# Minibinder designs against a HicA family toxin

The target was the HicA family addiction module toxin from Cysteiniphilum.

Target sequence: MITMPVSAKFVLNELLKNGWQLARVTGSHHILKKNDITIALPVHGSKDLKLGLLKDIEKKSKIKFKK

Starting minibinder: QNKTNRPLTKREKREIRRIARRTAREIKRALKKAKNKKEVDRIYDEYFDRASEEIEETFNIEPINLEQLEGMAYFEPHYDRRLRELAQ

The two are predicted to dock like this:
């Protein structure tokens, strides 16, 4: 199903709410970890994530990001 | 362009390591010009994104594949060192 675009900030907040731990920020790259899984999330202001990147994060986190 | 999040072959991992090592040398050199944290962040992101795009195009994969990318381990020491130098 096609969904509305979502911002990197929204995804970051949702990951944190779902037990992901912000391990490190290097430049714009926010590195989140949970259960030995790592997600790297580039946060550039309020920009929306590219669909492919969003789908990958949804797969790894098992979270669907919808507003 | 439809990119995938897929397992990488041994050959692909070797090529990614080669790209990461080259990029790390470029990052180290470029960060010498950074005068503050904002510039360090900008330069790091520029070179990281460039390397990620090269890998994405070469192997048709998403940049979120950081465990297969391995570039984080090659890049971060130079980022950290430069920030320490500027904090003196």
């Amino acid at each position: 199903m096609i969904t509305m675009p979502v911002s990197a900030k929204f995804v970051l907040n949702e990951l944190l709410k779902n037990g992901w731990q912000l391990a490190r920020v290097t430049g714009s790259h926010h590195i989140l970890k949970k259960n030995d899984i790592t997600i790297a999330l580039p946060v550039h202001g309020s920009k929306d994530l590219k669909l492919g990147l969003l789908k990958d994060i949804e797969k790894k986190s098992k979270i669907k990001f919808k507003k | 362009q439809n990119k995938t999040n897929r397992p990488l072959t041994k050959r692909e991992k070797r090529e990614i390591r080669r790209i990461a090592r080259r990029t790390a040398r470029e990052i180290k050199r470029a960060l010498k010009k950074a005068k503050n944290k904002k510039e360090v962040d900008r330069i790091y992101d520029e070179y990281f994104d460039r390397a990620s795009e090269e890998i994405e195009e070469t192997f048709n994969i998403e940049p979120i594949n950081l465990e297969q990318l391995e570039g984080m381990a090659y890049f971060e020491p130079h980022y950290d060192r430069r920030l320490r130098e500027l904090a003196q």

All structures and binding effects described here were computed, and none was measured.

## Helix 3 and the target's charged residues

With A20L+Q68R, the binder was predicted to grip the target better. Position 20, in helix 1, stayed off the target, but in helix 3 Arg68 formed a salt bridge to target Asp56 where glutamine had made no steady contact. Binder Asn65 also gained a hydrogen bond to the target's Ala40 backbone, while binder Ile64 left target Leu53. The charge pair was a plausible cause, though not tested alone. This design became the parent.

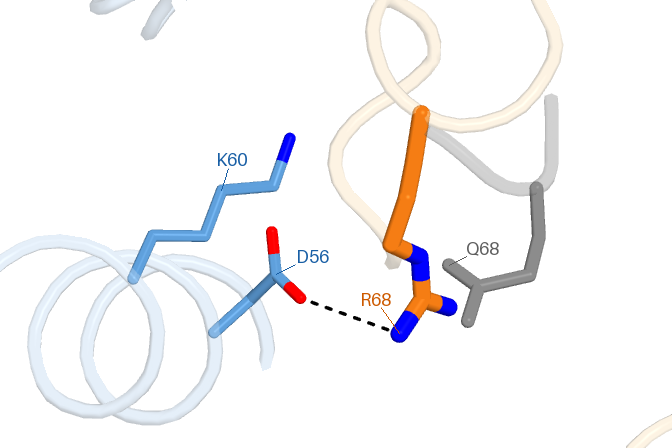
Q68R near target Asp56 and Lys60, with the old binder laid onto the new pose and the old side chain gray, the new one orange and target residues blue. In every panel, a dashed line is a polar contact in that particular model; the text counts only contacts that most of the models share.

R68E+Y79S came out as probably far looser than the parent, and no reliable complex could be modelled. Glutamate put a negative charge where arginine had paired with target Asp56. Serine removed a helix 3 ring that had rested on target Thr26, along with a hydrogen bond to the target's Gly27 backbone. Either could have been responsible, and neither was kept.

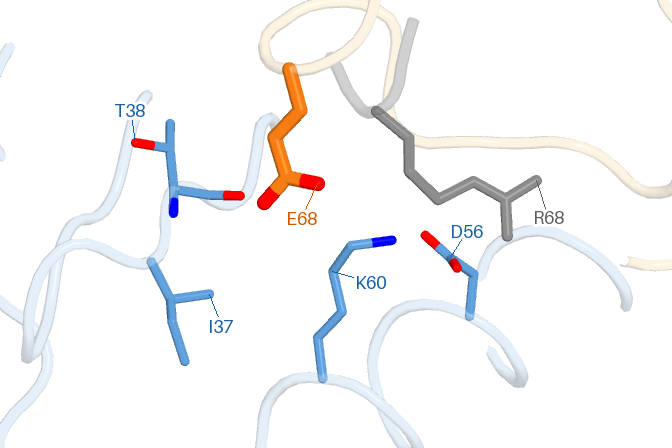
R68E with target Ile37, Thr38, Asp56 and Lys60.

The prediction for F48Y+E76L was much poorer binding. In helix 2, Tyr48 met target His29 as phenylalanine had. In helix 3, Leu76 still touched target Arg24 and Thr26, but lost glutamate's salt bridge to the first and hydrogen bond to the second. That suggested this spot needed polar partners, although the tyrosine may also have cost something. The parent stayed.

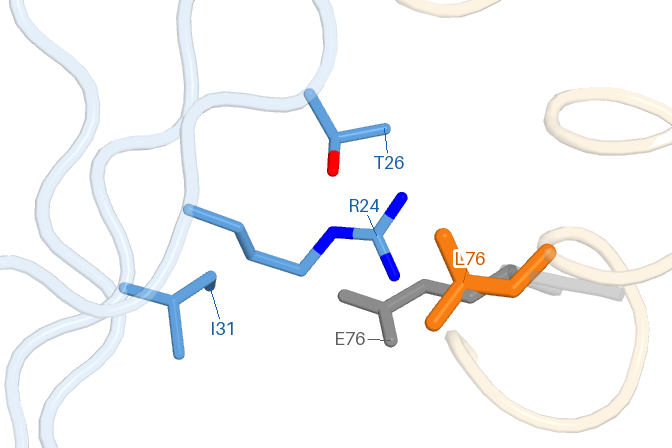
E76L with target Arg24, Thr26 and Ile31.

## The binder's loops and the region around target Gly52

N5I+R18A+I27L+L66E made predicted binding stronger. Ile5, in the N-terminal loop, settled against target Gly52, where asparagine had no lasting contact. Positions 18 and 27 in helix 1 remained off the target. In helix 3, Glu66 replaced a noncontacting leucine and paired with target Lys60 as binder Glu67 let go, despite lying near the like-charged target Asp56. The binder's unchanged loop residue Glu62 now met target Lys50 and hydrogen-bonded to the backbone of Gly52 and Leu53. Credit could not be divided, and all four mutations entered the parent.

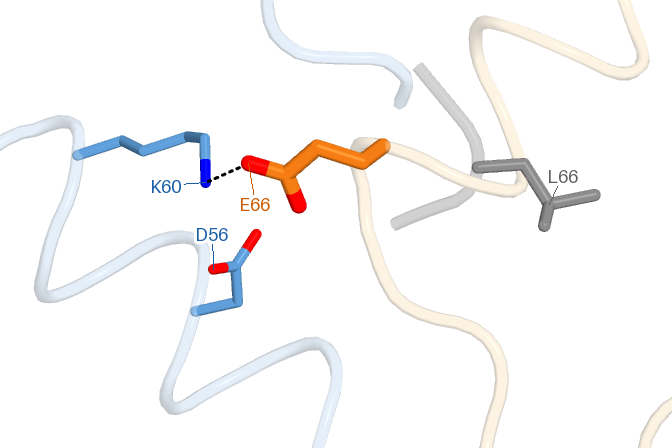
L66E with target Asp56 and Lys60.

With E56Q+Y79E, the modelled grip was far worse, and no trustworthy binding pose emerged. Binder Glu56, in helix 2, had formed a salt bridge with target Lys50 that neutral glutamine could not reproduce. Glutamate at 79 again removed the ring from target Thr26. The two losses could not be separated, and the design was dropped.

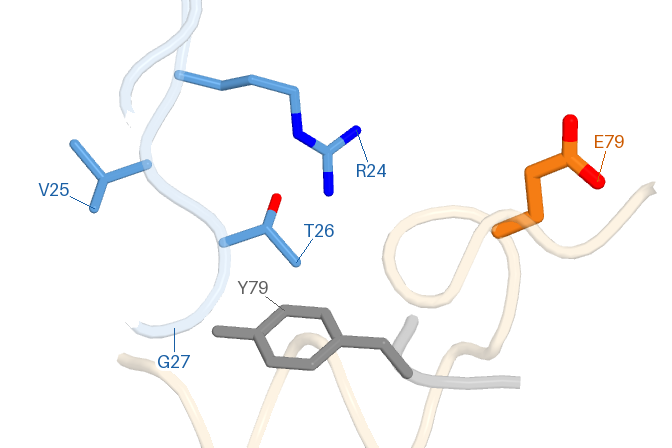
Y79E laid onto the parent's pose, with target Arg24, Val25, Thr26 and Gly27.

Y44H+E62Q was probably looser than the parent and was set aside. Tyr44 in helix 2 had covered target Thr26 and His29, but the smaller histidine reached only Thr26. Gln62 kept the hydrogen bond to the target's Gly52 backbone while losing the one to Leu53 and the contact with Lys50. A carboxylate may suit this site because backbone NH groups at the start of a helix welcome negative charge.

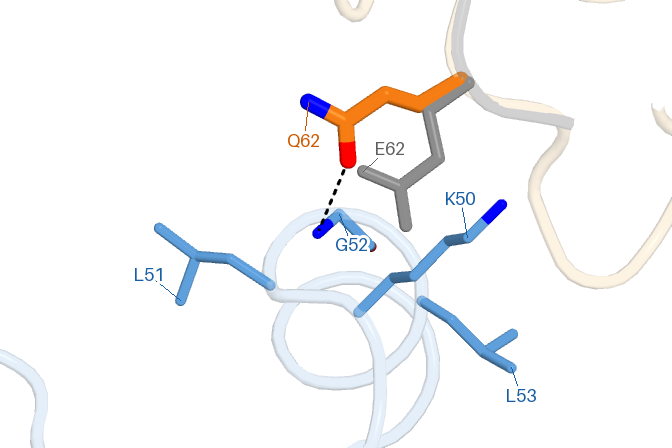
E62Q with target Lys50, Leu51, Gly52 and Leu53.

For T9S, the bottom line was no predicted effect on binding. Neither threonine nor serine at this position in the N-terminal loop made steady contact with the target, so the missing methyl group had little to disturb. The parent kept Thr9.

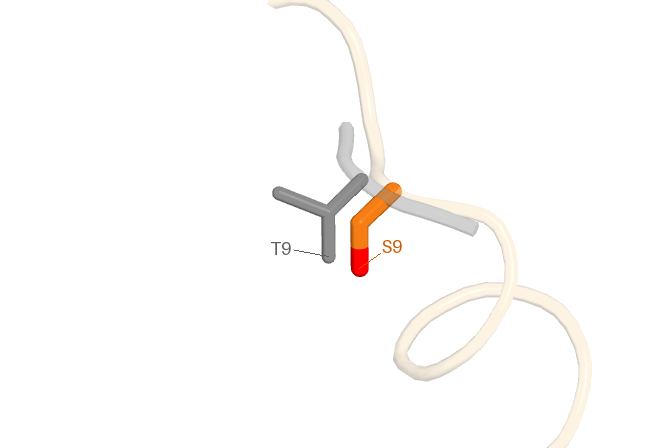
T9S, with no target residue close enough to be drawn.

I5F+E62D weakened predicted binding. Phe5 lay against target Leu51 instead of Gly52. Asp62 still touched target Lys50 but made neither of glutamate's backbone hydrogen bonds, presumably because it was a methylene shorter. Binder Ile64 and Asn65 also lost their packing against target Asp56 and Lys60, respectively. Charge alone seemed insufficient at 62, though Phe5 may have shared the blame. Both mutations were discarded.

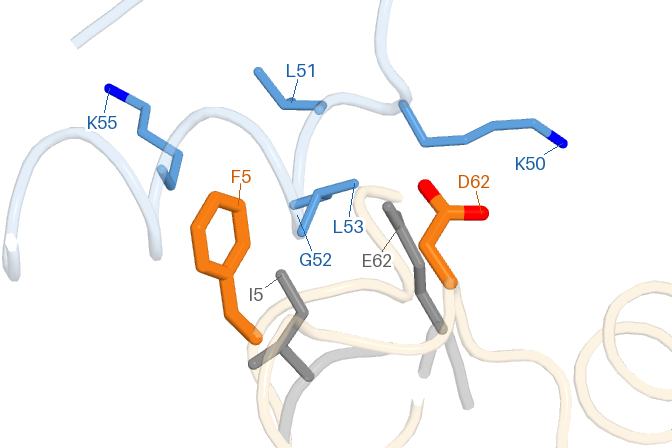
E62D+I5F with target Lys50, Leu51, Gly52, Leu53 and Lys55.

## Helix 2 and the stretch from target Thr26 to His29

With Y44F, the binder was expected to hold the target more firmly. Phenylalanine covered target Thr26 and His29 just as tyrosine had. Nearby, binder Arg68 gained a hydrogen bond to target His29 and contact with Pro42, and binder Met72 reached target Thr26. As the only mutation, removal of the hydroxyl earned the credit, perhaps because it spared a polar group from burial or let neighbours settle closer. Phe44 was carried forward.

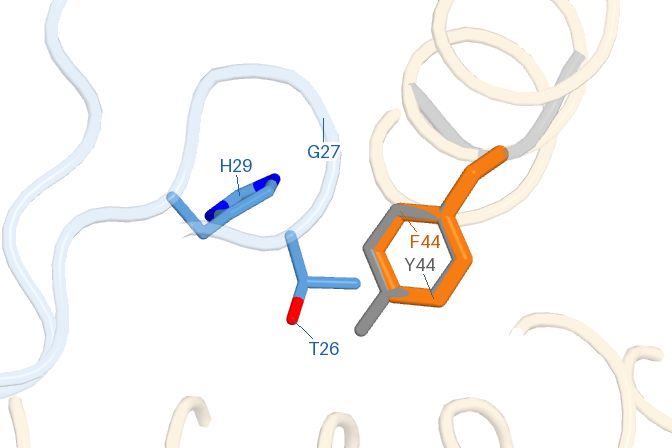
Y44F with target Thr26, Gly27 and His29.

F44N+F48Y+E62Y+L69Y was flagged as probably much looser than the parent. Asn44 only grazed target Thr26 and His29, although Tyr48 stayed on His29. Tyr62 touched target Gly52 without glutamate's backbone hydrogen bonds or its Lys50 contact. In helix 3, Tyr69 kept leucine's contact with target Thr38 but not Ala40. With several sites eroded together, no single cause stood out, and nothing was retained.

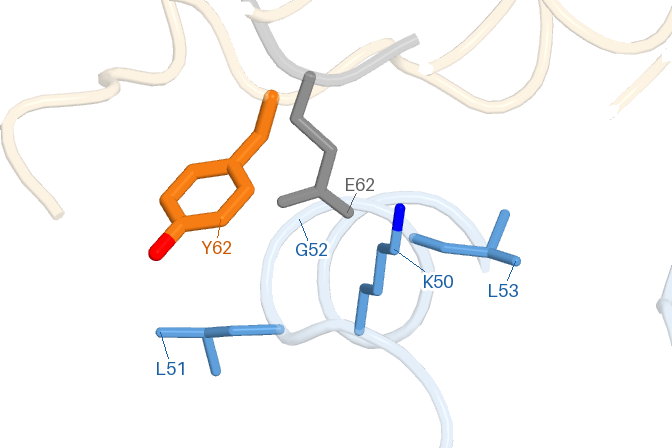
E62Y with target Lys50, Leu51, Gly52 and Leu53.

The forecast for D45L+F48L was far poorer binding, with no dependable model of the complex. Binder Asp45 had nestled against target Gly27, Ser28 and His44, hydrogen-bonding to both the side chain and backbone of Ser28. A leucine side chain could form no such bonds, and leucine at 48 took the aromatic ring away from target His29. The parent was unchanged.

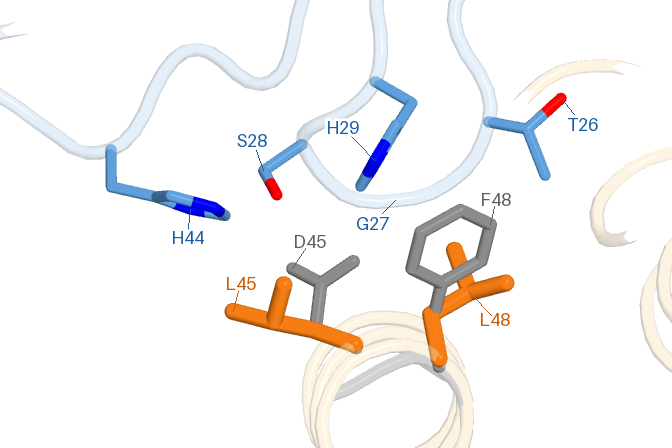
D45L+F48L with target Thr26, Gly27, Ser28, His29 and His44.

## Positions across the three helices

R11K made no difference to computed binding. The mutation preserved a positive charge in helix 1, and neither side chain engaged the target. Binder Asn65 picked up a contact with target Ile39, without evident benefit. Arg11 remained.

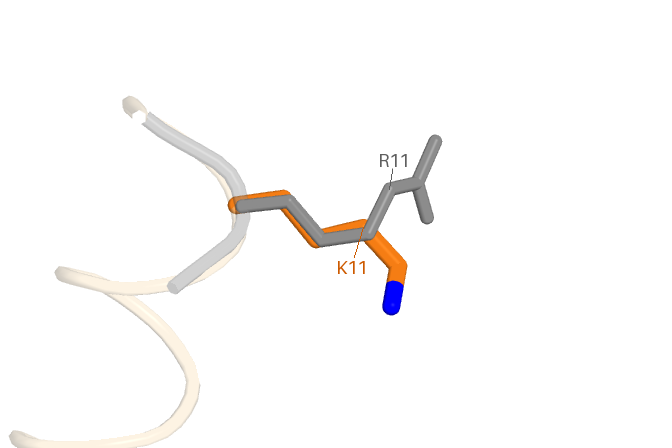
R11K, with no target residue near enough to be shown.

With Y74F, the predicted grip was about the same. This was the same chemical change as at position 44, but this helix 3 residue had no steady target contact with or without its hydroxyl. The value of the swap apparently depended on where the ring sat. Tyr74 was left in place.

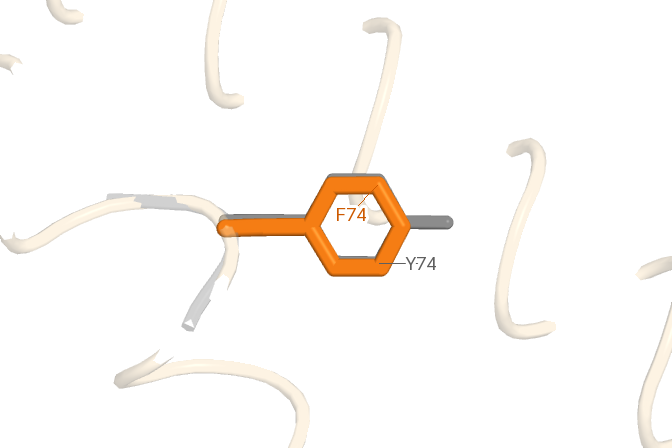
Y74F, with no target residue within drawing range.

F44S+E56R+N65V+M72S was probably far looser than the parent and yielded no credible bound structure. Serines replaced Phe44 and Met72, which together had covered target Thr26, His29 and Ile31. Arg56 put a positive charge where glutamate had paired with target Lys50. In helix 3, valine lacked the amide with which Asn65 could bond to the backbone of target Thr38 and Ala40. Any of these might have mattered, and all were rejected.

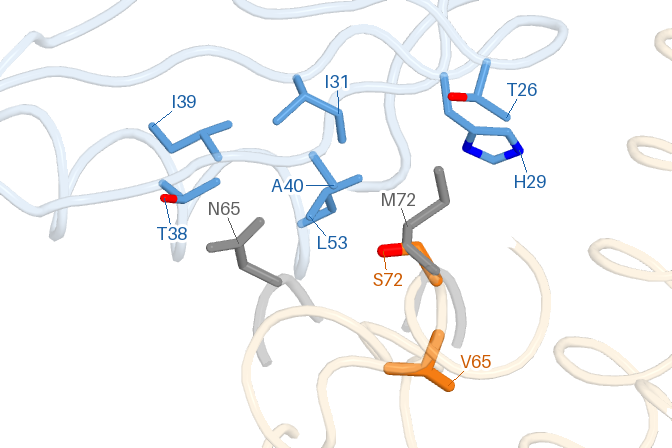
N65V+M72S laid onto the parent's pose, with target Thr26, His29, Ile31, Thr38, Ile39, Ala40 and Leu53.

The computed verdict on D45H+R68H was poorer binding. His68 preserved arginine's hydrogen bond to target His29 and its contacts with Pro42 and Leu53. His45 still bonded to the side chain of target Ser28, but lost aspartate's bond to that residue's backbone and its contact with Gly27. Binder Asp41 also lost its hydrogen bond to the target's Gly27 backbone. The contacts pointed toward position 45, though the lost charge at 68 could have contributed. The parent stood.

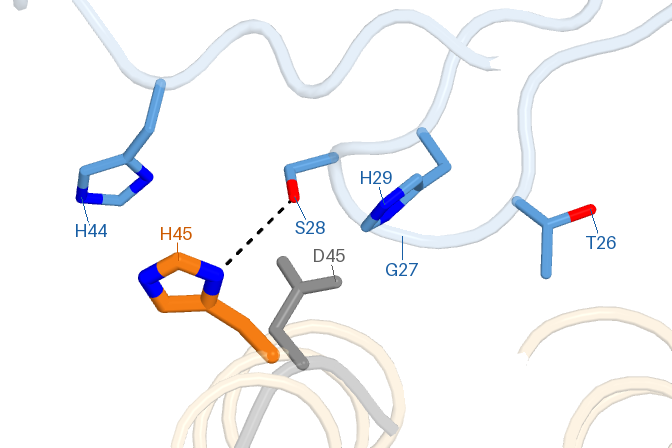
D45H with target Thr26, Gly27, Ser28, His29 and His44.

M72Q+E76R made modelled binding weaker. Of methionine's target partners, Thr26, His29 and Ile31, Gln72 kept only Ile31. Arg76 replaced the salt bridge to target Arg24 with a meeting of positive charges and lost hold of Thr26. Binder Arg68 also slipped from target His29 and Pro42. Reduced packing and repulsion were both plausible causes, and neither mutation was adopted.

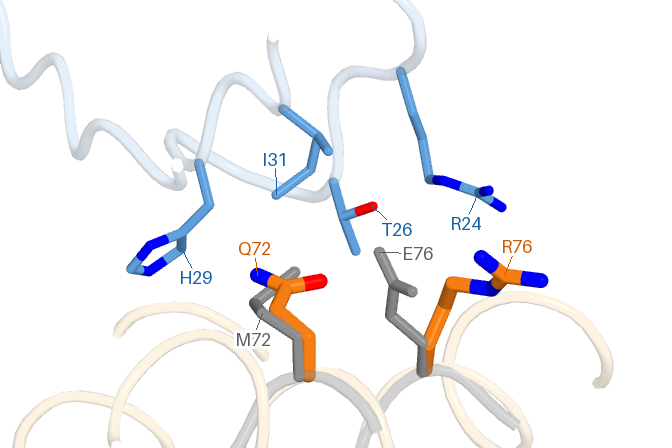
M72Q+E76R with target Arg24, Thr26, His29 and Ile31.

With I5Y+E56D+Y79K+D80G, the binder was predicted to grip far worse and could not be placed reliably on the target. Tyrosine added bulk where Ile5 had met target Gly52, and aspartate shortened the binder's reach toward target Lys50. In helix 3, Lys79 removed the ring from target Thr26, while Gly80 eliminated aspartate's salt bridge partner for target Arg24 and may have loosened the helix. The design was abandoned.

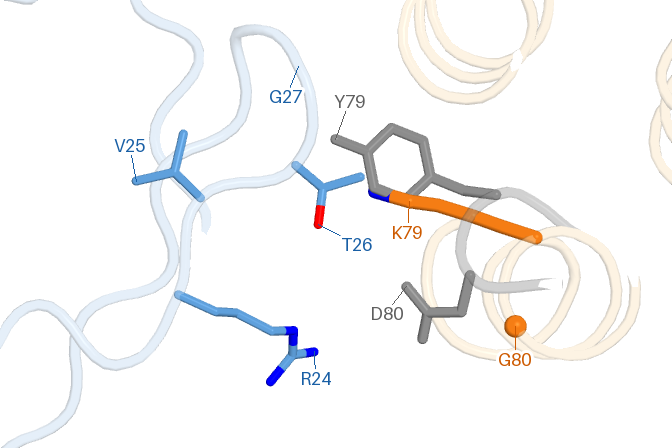
Y79K+D80G with target Arg24, Val25, Thr26 and Gly27.

## Helix 2 and its adjoining loop

E39Q was probably indistinguishable from the parent. It removed a charge from helix 2 at a position where neither side chain had a steady target partner. Binder Asn65 again brushed target Ile39 to no apparent effect. Glu39 stayed.

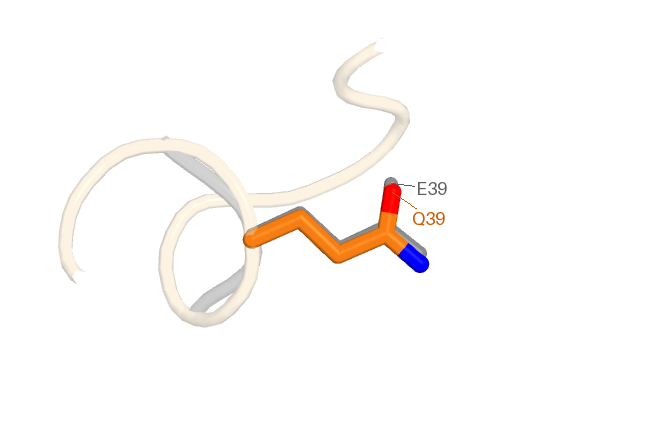
E39Q, with no target residue close enough to appear.

The prediction for S52T+P63V was improved binding. Neither position 52 in helix 2 nor position 63 in the following loop made steady target contact, before or after. Binder Arg68, however, gained contact with target Ala40 and a hydrogen bond to its backbone. The mutations may have subtly reshaped the binder, but the contacts did not reveal how. Both were kept.

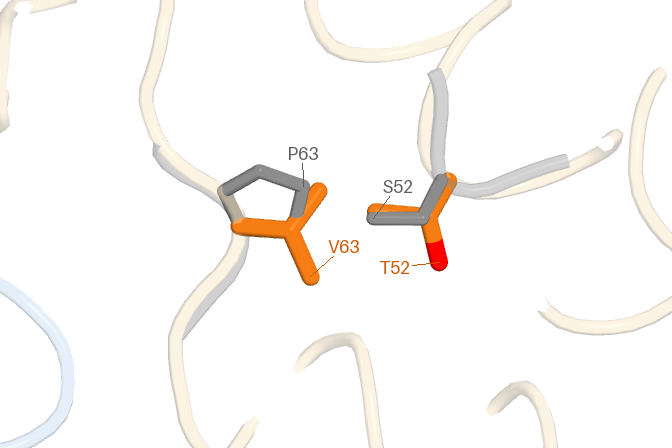
S52T+P63V, with no target residue close enough to be drawn.

## What the predictions favored

The best design combined A20L+Q68R, N5I+R18A+I27L+L66E, Y44F and S52T+P63V. It was predicted to bind far better than the starting binder, with a confidently modelled interface.

Final sequence: QNKTIRPLTKREKREIRAILRRTARELKRALKKAKNKKEVDRIFDEYFDRATEEIEETFNIEVINEERLEGMAYFEPHYDRRLRELAQ

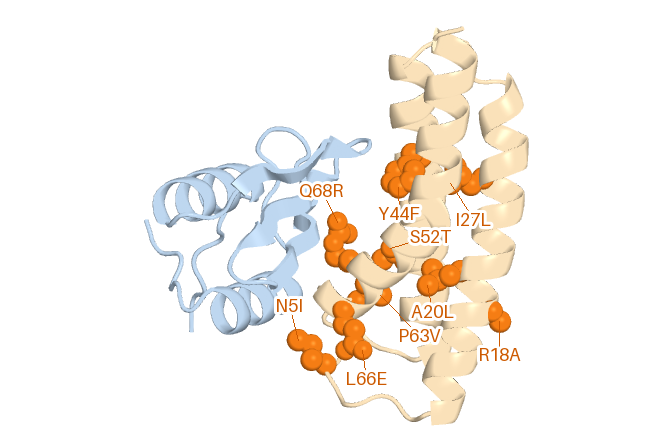
The whole final complex, with the target pale blue, the binder pale orange and side chains that differ from the start shown as orange spheres.

The predictions favored aromatic and nonpolar cover over target Thr26, His29 and Ile31, supplied by binder Phe44, Phe48, Met72 and Tyr79. Phenylalanine over tyrosine at 44 was the one gain traced to a single mutation, so the other preferences were inferences. Binder Ile5 on target Gly52 and Leu69 on target Thr38 and Ala40 extended the nonpolar contact.

They also favored polar side chains that could reach exposed target backbone: binder Asp41 at Gly27, Asp45 at Ser28, Glu62 at Gly52 and Leu53, and Asn65 at Thr38 and Ala40. Binder Arg68 ended up bonding to target His29 and Ala40 rather than Asp56. The target's positive charges were best met by acids, with binder Glu76 and Asp80 at Arg24 and binder Glu56 at Lys50.

Designs fared worse in the models when they included small or polar replacements for the covering residues, removed or reversed those acidic charges, or departed from Asp45 or Glu62. Conservative single mutations away from the target made no predicted difference, although positions without direct contact could still matter indirectly.